Review of a minibinder against a VapC family toxin

A threonine on the last turn of a helix, just ahead of an aspartate-proline loop, is the landmark of this site on a bacterial VapC family toxin from a type II toxin-antitoxin system. A 64-residue minibinder was modelled against it. All structures and binding effects described here, however plausible, were computed rather than measured.

Target sequence: MRILLDTHIVLWALADSPRLSARAREVLTDPANDCWVSSGSVWEIVIKVALGKHHLGFPLAQLEAAIAEAGFQSLDVTMRHALAVEYVKTPHADPFDRLLLAQCEVETLRLLTTDKSLSQLHVALAC

Starting binder sequence: RRRSGSRPGFYRIRLERLVRKNARSKNARRIRAAFREFLRRRANGEDDDSVIAAAVVVIRLAAQ

In silico complex, binder last:
């Protein structure tokens, strides 16, 4: 299965955090799954660190290498992804989540998320 | 200066995935043993280079 990670899942996986649920860990460690990190999530992390809202526990400059060392694939945000946000059916989701959902539609990915408001979507894998 | 918990943590998911991927391979016992050594070094608070060296052993065995 081709899986896009929501931003919190990325952070928790890199930190080996106990906040990463058993279900999320099962999905991430299943060899049948290909796990992807969006540059949209990377941009969200950069913003939140600058605002003092996230603490990484390592220098931000190491984030790209950390993603690769975790065995995740990187997914760039394209013009097609940005335009596809118009058709995302979750008007109350924040802009970063709406972009990830658009990328899932365009790239045929499932979104691994802890957000209960998103977990009812066909594209979502609740964890 | 010693740092623990941050950089070796990046490997945890990848290594668990490699153990599962290779559960039926000829190297399965060697891969599991190397992963247990990674976990042991990390739990004992060994420096990052020592813990990552154990991670590299898992990765090399999985590539054979």
């Amino acid at each position: 299965m081709r899986i896009l990670l929501d931003t919190h899942i990325v952070l928790w996986a890199l930190a080996d955090s106990p906040r990463l649920s058993a279900r999320a860990r099962e999905v991430l460690t299943d060899p049948a799954n290909d796990c992807w990190v969006s540059s949209g999530s990377v941009w969200e992390i950069v913003i939140k660190v600058a605002l003092g809202k996230h603490h990484l526990g390592f220098p931000l400059a190491q984030l790209e290498a950390a993603i690769a060392e975790a065995g995740f694939q990187s997914l760039d945000v394209t013009m097609r992804h940005a335009l596809a946000v118009e058709y995302v059916k979750t008007p109350h989701a924040d802009p970063f989540d709406r972009l990830l959902l658009a990328q899932c539609e365009v790239e045929t990915l499932r979104l691994l998320t802890t957000d209960k408001s998103l977990s009812q979507l066909h594209v979502a894998l609740a964890c | 200066r010693r740092r623990s918990g941050s950089r070796p943590g990046f490997y945890r998911i990848r290594l668990e995935r490699l153990v599962r991927k290779n559960a039926r391979s000829k190297n399965a016992r060697r891969i599991r043993a190397a992963f247990r050594e990674f976990l042991r070094r990390r739990a004992n608070g060994e420096d990052d280079d020592s813990v990552i060296a154990a991670a590299v052993v898992v990765i090399r065995l999985a590539a054979q």

The binder's first helix ran from the target's Phe58 and Glu69, past Leu28 and Phe72, to that threonine, Thr29, and nearby Pro31. Its second helix reached target Asp16. The starting design served as the current lead until a step bettered it.

In the first step, Arg17Tyr/Arg20His in the binder weakened predicted binding to the target. Arg17 had hydrogen-bonded to the backbone of the target loop and formed a salt bridge with Asp34, whereas tyrosine only lay against the loop. His20 reached the target's Thr29 backbone and Pro31 but lost Arg20's bonds to Glu26. This acidic edge probably suited long, positive side chains better than rings.

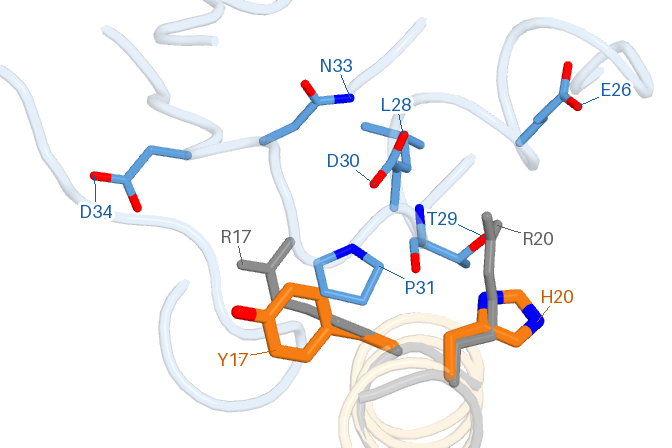
Arg17Tyr/Arg20His beside target Glu26, Thr29, Pro31 and Asp34, with old side chains gray, new ones orange and target residues blue. Only one of the repeated predictions is pictured each time, with dashes for its possible hydrogen bonds; some don't hold up in repeat predictions, and the text doesn't count them.

The Phe10Leu/Arg17Ala variant's computed affinity was far lower than the current lead's. Leu10 retained target Leu14 and Ala66 but no longer reached Phe58 or Glu69. Ala17 touched only Thr29, leaving the target loop without its hydrogen bonds, and binder Glu16 lost its salt bridge to Arg25. Both ends of the interface thinned together, so neither change could be blamed alone.

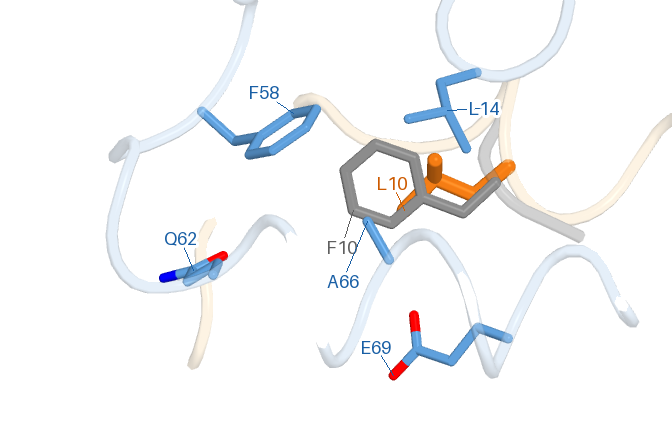
Phe10Leu with target Leu14, Phe58, Ala66 and Glu69.

Arg7Val/Arg42Gln weakened predicted binding. Each change removed a salt bridge to a target acid: Val7 lost Glu69 altogether, and Gln42, on the second helix, only grazed Asp16. Binder Arg14 paired with Glu69 instead, which apparently did not make up the loss.

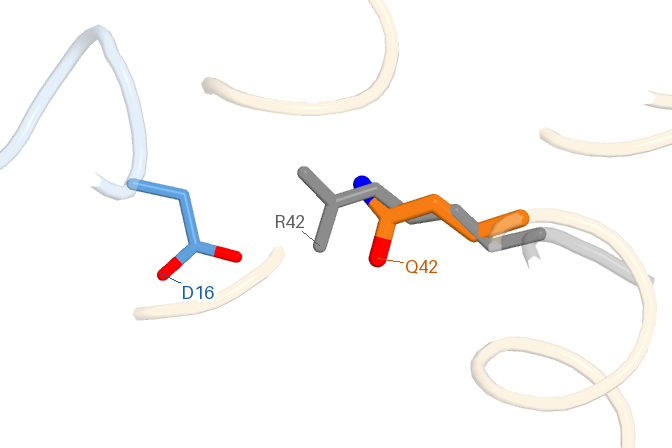
Arg42Gln next to target Asp16.

Arg3Ile/Arg14Glu in the binder left modelled binding about as it was. Ile3, in the leading loop, merely brushed target Gln62. Glu14 rested on Ala70 and Gly71 as arginine had, adding a hydrogen bond between its backbone and Ala70's, while binder Arg17 lost its bonds to the target backbone. Position 14 seemed not to need a positive charge. Neither change was kept.

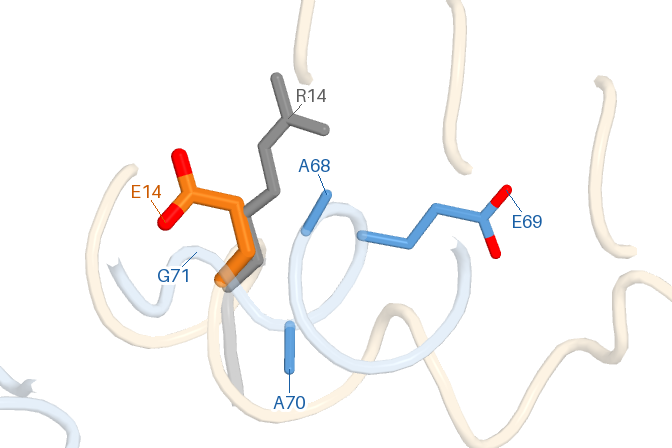
Arg14Glu beside target Ala70 and Gly71.

Compared with the current lead, the Arg17Lys/Arg42Tyr variant had higher predicted affinity. Lys17 lay along target Thr29, Asp30 and Pro31 and kept the hydrogen bond to Asn33's backbone, though not the Asp34 salt bridge. Tyr42 still packed against target Asp16, with a hydrogen bond replacing the charge pair. Its ring and hydroxyl may have provided a reach that glutamine lacked, but the step did not separate the two changes. Both were carried forward in the new lead.

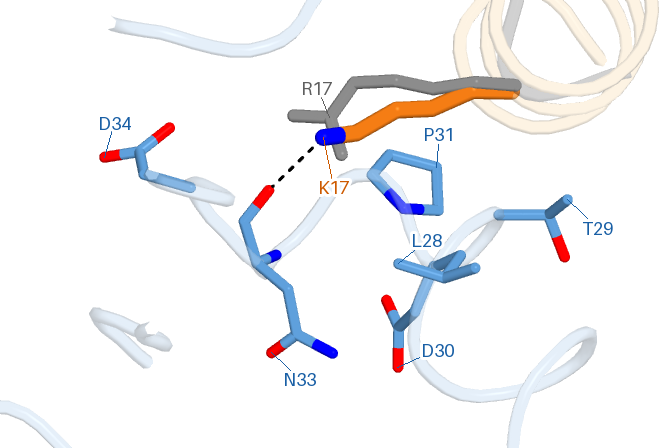
Arg17Lys along target Thr29, Asp30, Pro31 and Asn33.

Ser6Phe/Tyr11Ile lowered predicted affinity. In the current lead, binder Ser6 hydrogen-bonded to target Glu69 and Tyr11 leaned on the same residue. Phe6 could only pack there, and the shorter Ile11 hardly reached it. Offering a carboxylate hydrocarbon in place of a hydroxyl was probably a poor trade.

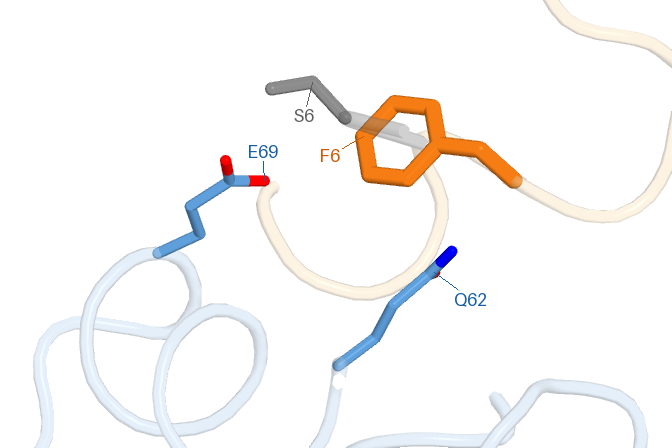
Ser6Phe near target Gln62 and Glu69, with the old binder laid onto the new pose.

Ile13Leu/Arg14Tyr in the binder weakened computed binding to the target. Ile13 had occupied a hydrophobic patch formed by target Leu28, Thr29 and Phe72. Leucine, branched one carbon farther out, kept Thr29 but traded the other two for Ala13. Tyr14 preserved arginine's packing, so shape at position 13 was the likelier cause, although binder Ser6, Arg7 and Glu16 also lost contacts.

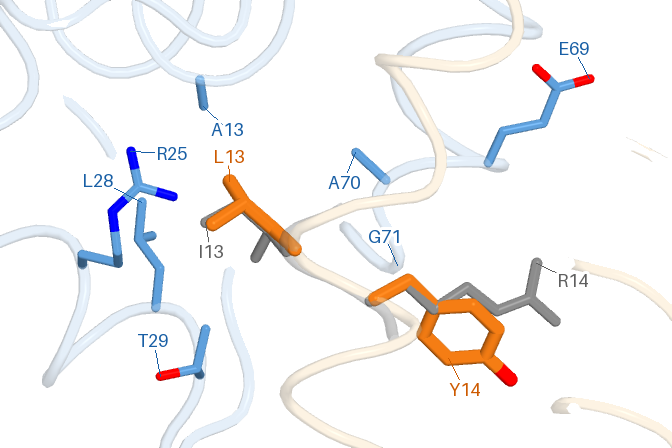
Ile13Leu/Arg14Tyr with target Ala13, Leu28, Thr29, Ala70 and Gly71.

The Glu16Lys/Lys17Asn variant's predicted affinity fell far below the current lead's, and it could not be placed reliably on the target. Binder Glu16 had paired with target Arg25, so lysine there would plausibly be repelled, while asparagine may have been too short to follow Lys17's path to Asn33. Without a dependable structure, both explanations remained conjecture.

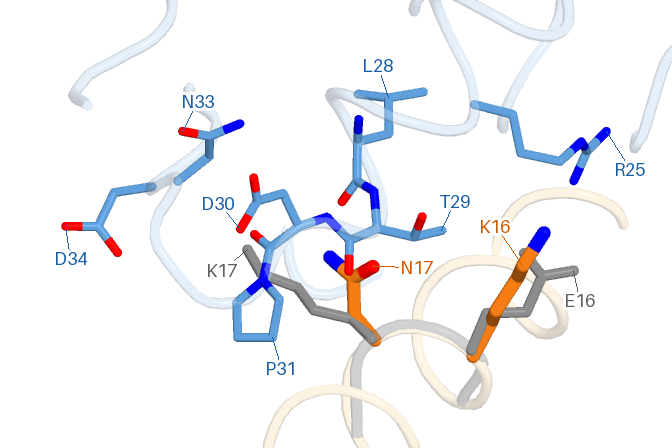
Glu16Lys/Lys17Asn near target Arg25, Thr29 and Asn33, with the variant laid onto the earlier design's pose.

Ser6Ile/Arg12Pro sharply weakened predicted binding. Ile6 lost serine's hydrogen bond to target Glu69, and Pro12 touched Asp16 without arginine's salt bridge. Proline lacks the backbone hydrogen that a helix needs, which may explain why the binder shifted. Its Phe10 left target Leu14 and Phe58, and Tyr11 moved onto Leu14, Ala66 and Ala70.

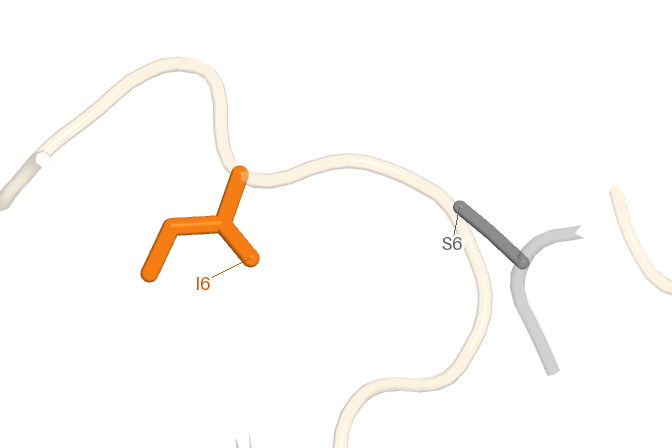
Ser6Ile, with the old binder laid onto the new pose and no target residue close enough to be drawn.

Arg14Ala/Lys21Pro in the binder greatly weakened modelled binding to the target. Ala14 kept target Ala70 but not Gly71, Pro21 gave up lysine's contact with Pro31, and binder Phe10 slipped off Glu69. These losses looked modest for so large a drop, and a proline within the binding helix may have added strain.

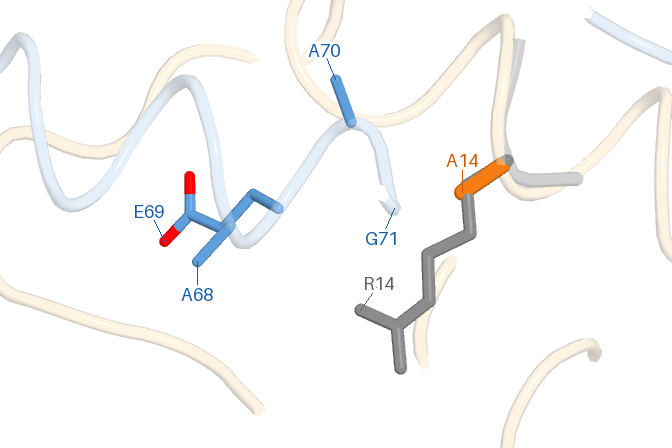
Arg14Ala beside target Ala70 and Gly71.

Computed affinity for the Arg14Ser/Glu16Trp variant was far lower than for the current lead, and no trustworthy arrangement of the complex emerged. Serine offered little to cover target Ala70 and Gly71. Tryptophan removed the charge that had faced Arg25 and may have crowded Thr29. Either change could have been responsible.

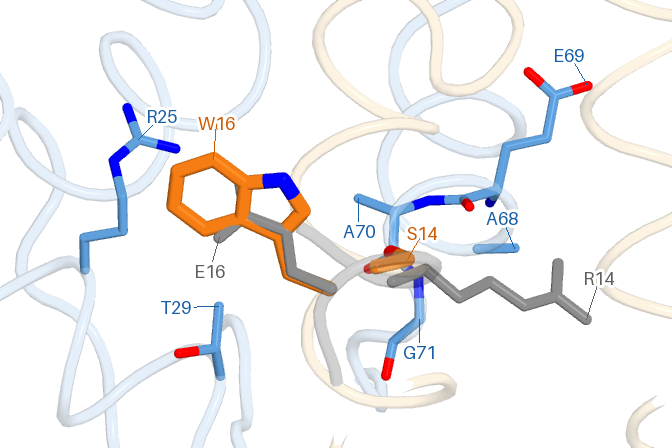
Arg14Ser/Glu16Trp near target Arg25, Thr29, Ala70 and Gly71, with the variant laid onto the earlier design's pose.

Gly9Ala/Phe10Val improved predicted binding. Ala9 packed against target Ala15, where glycine had only skimmed the surface, and alanine generally steadies a helix. Val10 gave up Phe58 and Glu69 but kept Leu14 and Ala66, and its backbone hydrogen-bonded to Leu14's. Binder Ser6 let go of Glu69, while Arg7 gained a salt bridge to it, a hydrogen bond to Gln62 and packing on Ala66.

Removing the ring may have made room for Arg7. Smaller size alone was not an established benefit, however, since leucine had fared badly at position 10 when paired with Arg17Ala. Both changes passed into the new lead.

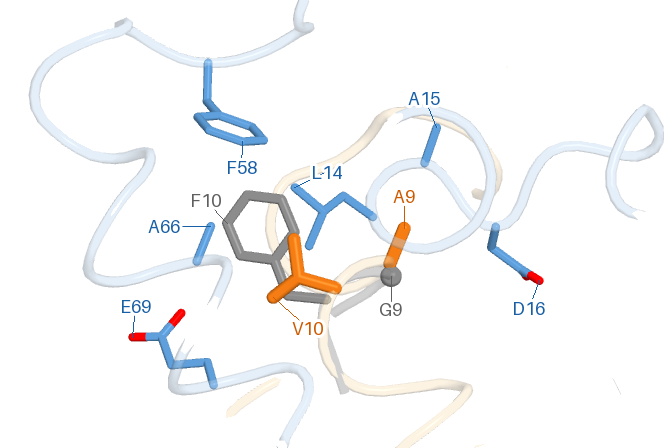
Gly9Ala/Phe10Val with target Leu14, Ala15, Phe58 and Ala66.

Pro8Ala/Leu39Glu in the binder left predicted binding essentially unchanged, and the current lead stood. Neither position, in the first and second helices respectively, held a lasting contact with the target before or after. Binder Arg12 lost its salt bridge to target Asp16 at no evident cost, suggesting that this pair was dispensable.

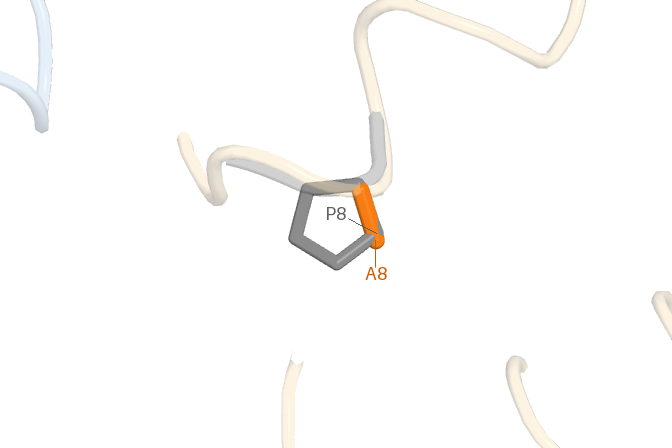
Pro8Ala, with no target residue close enough to be drawn.

The Arg7Ile/Ile13Ala variant's modelled affinity was far below the current lead's, with no credible docked structure. Isoleucine could not reproduce Arg7's polar bonds to target Gln62 and Glu69, and alanine would leave the Leu28 and Phe72 patch largely uncovered. Two anchors had probably been removed at once.

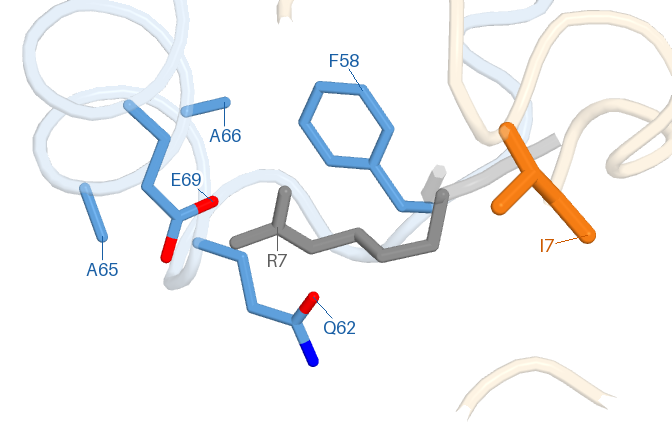
Arg7Ile near target Phe58, Gln62, Ala66 and Glu69, with the variant laid onto the earlier design's pose.

Ser6Gly/Pro8Ala had no clear effect on predicted binding and was not adopted. Binder Ser6 no longer had a steady partner in the current lead, and glycine only brushed target Gly57. Ala8 again stayed clear of the target. Farther along, binder Arg20 lost its hydrogen bond to Glu26's backbone without apparent penalty.

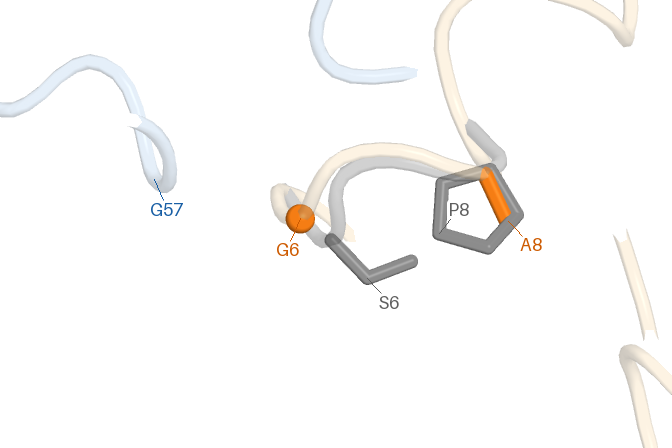
Ser6Gly/Pro8Ala with target Gly57.

Ala9Arg/Lys17Arg in the binder left computed binding about the same, so the current lead was retained. Arg9 packed against target Ala15 as alanine had. Arg17 hydrogen-bonded to the backbone of Pro31 and Asn33, without recovering the Asp34 salt bridge. Lysine and arginine thus looked interchangeable, hinting that Tyr42 had supplied the earlier gain, though the accompanying change prevented a clean test.

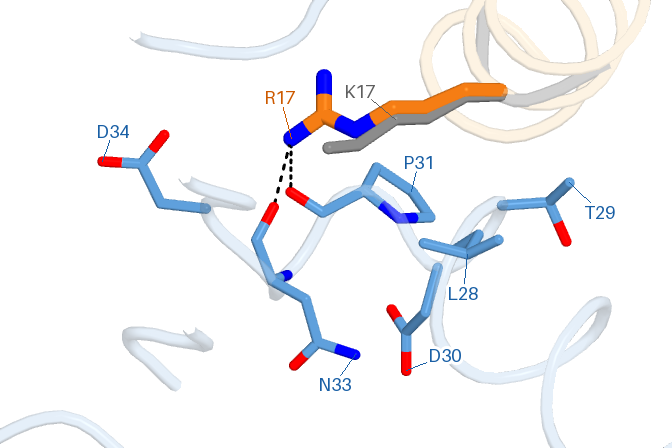
Lys17Arg along target Thr29, Pro31 and Asn33.

Against the current lead, the Val10Lys/Arg20Met variant had much lower predicted affinity. Lys10 kept valine's contacts and added a salt bridge to target Glu69, but binder Arg7 lost Phe58, Gln62 and Ala66, perhaps through crowding by the new positive charge. Met20 still packed on Thr29 and Pro31 but lacked arginine's polar bonds to Glu26 and Thr29. The new salt bridge apparently could not offset these losses.

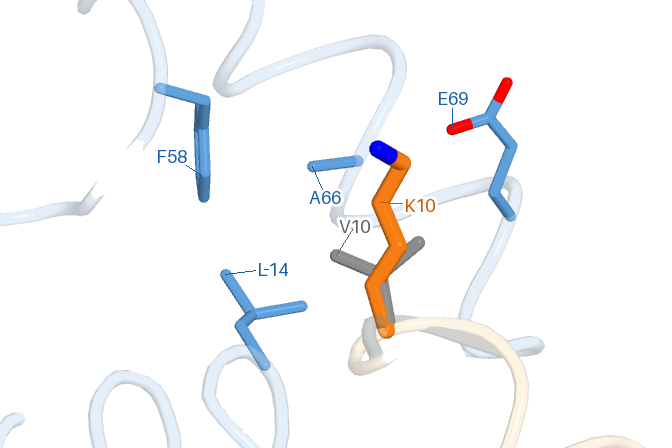
Val10Lys with target Leu14, Phe58, Ala66 and Glu69.

Asn44Arg/Val56Ile made no real difference to predicted binding and was left out. These positions, in the binder's second and third helices, had no steady contact with the target in either form.

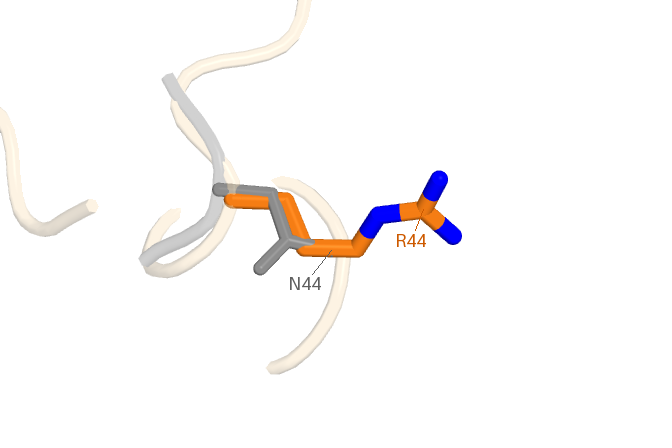
Asn44Arg, with no target residue close enough to be drawn.

The best design overall was the starting binder with Gly9Ala/Phe10Val/Arg17Lys/Arg42Tyr. It was predicted to bind better than the start, with a confidently modelled interface.

Final binder sequence: RRRSGSRPAVYRIRLEKLVRKNARSKNARRIRAAFREFLRRYANGEDDDSVIAAAVVVIRLAAQ

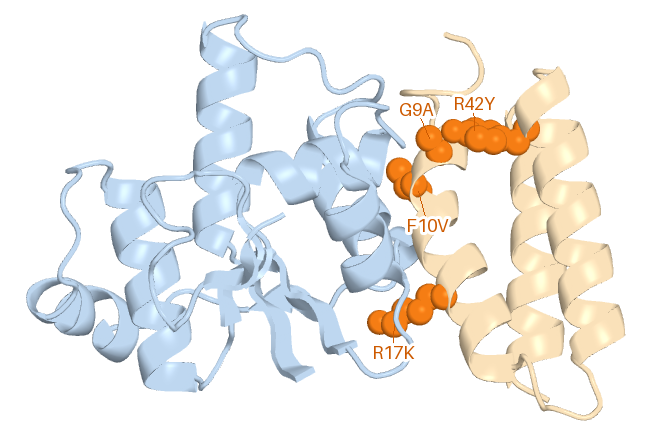
The whole final complex, with the target pale blue, the binder pale orange and side chains that differ from the start as orange spheres.

Because changes always came in pairs, preferences at single positions remained inferences. The predictions favored a binder helix with isoleucine at position 13 on the target's Leu28 and Phe72, flanked by long, positive side chains. On one side, binder Arg7 engaged Gln62 and Glu69, with compact Val10 against Leu14, Ala9 against Ala15 and Tyr11 against Glu69. On the other, lysine or arginine at 17 followed the loop to Asn33, and Arg20 bonded to Glu26 and Thr29. Tyrosine at binder position 42 suited target Asp16. Glutamate was the safest choice at binder position 16, although its salt bridge to Arg25 was absent from the final model, and position 14 accepted arginine or glutamate.

The predictions disfavored designs with proline at binder positions 12 or 21, short side chains at 13, 14 or 17, lysine at 10, lysine or tryptophan at 16, or loss of the arginine at 7 or 20. Changes at positions 3, 8, 39, 44 and 56 offered no predicted gain.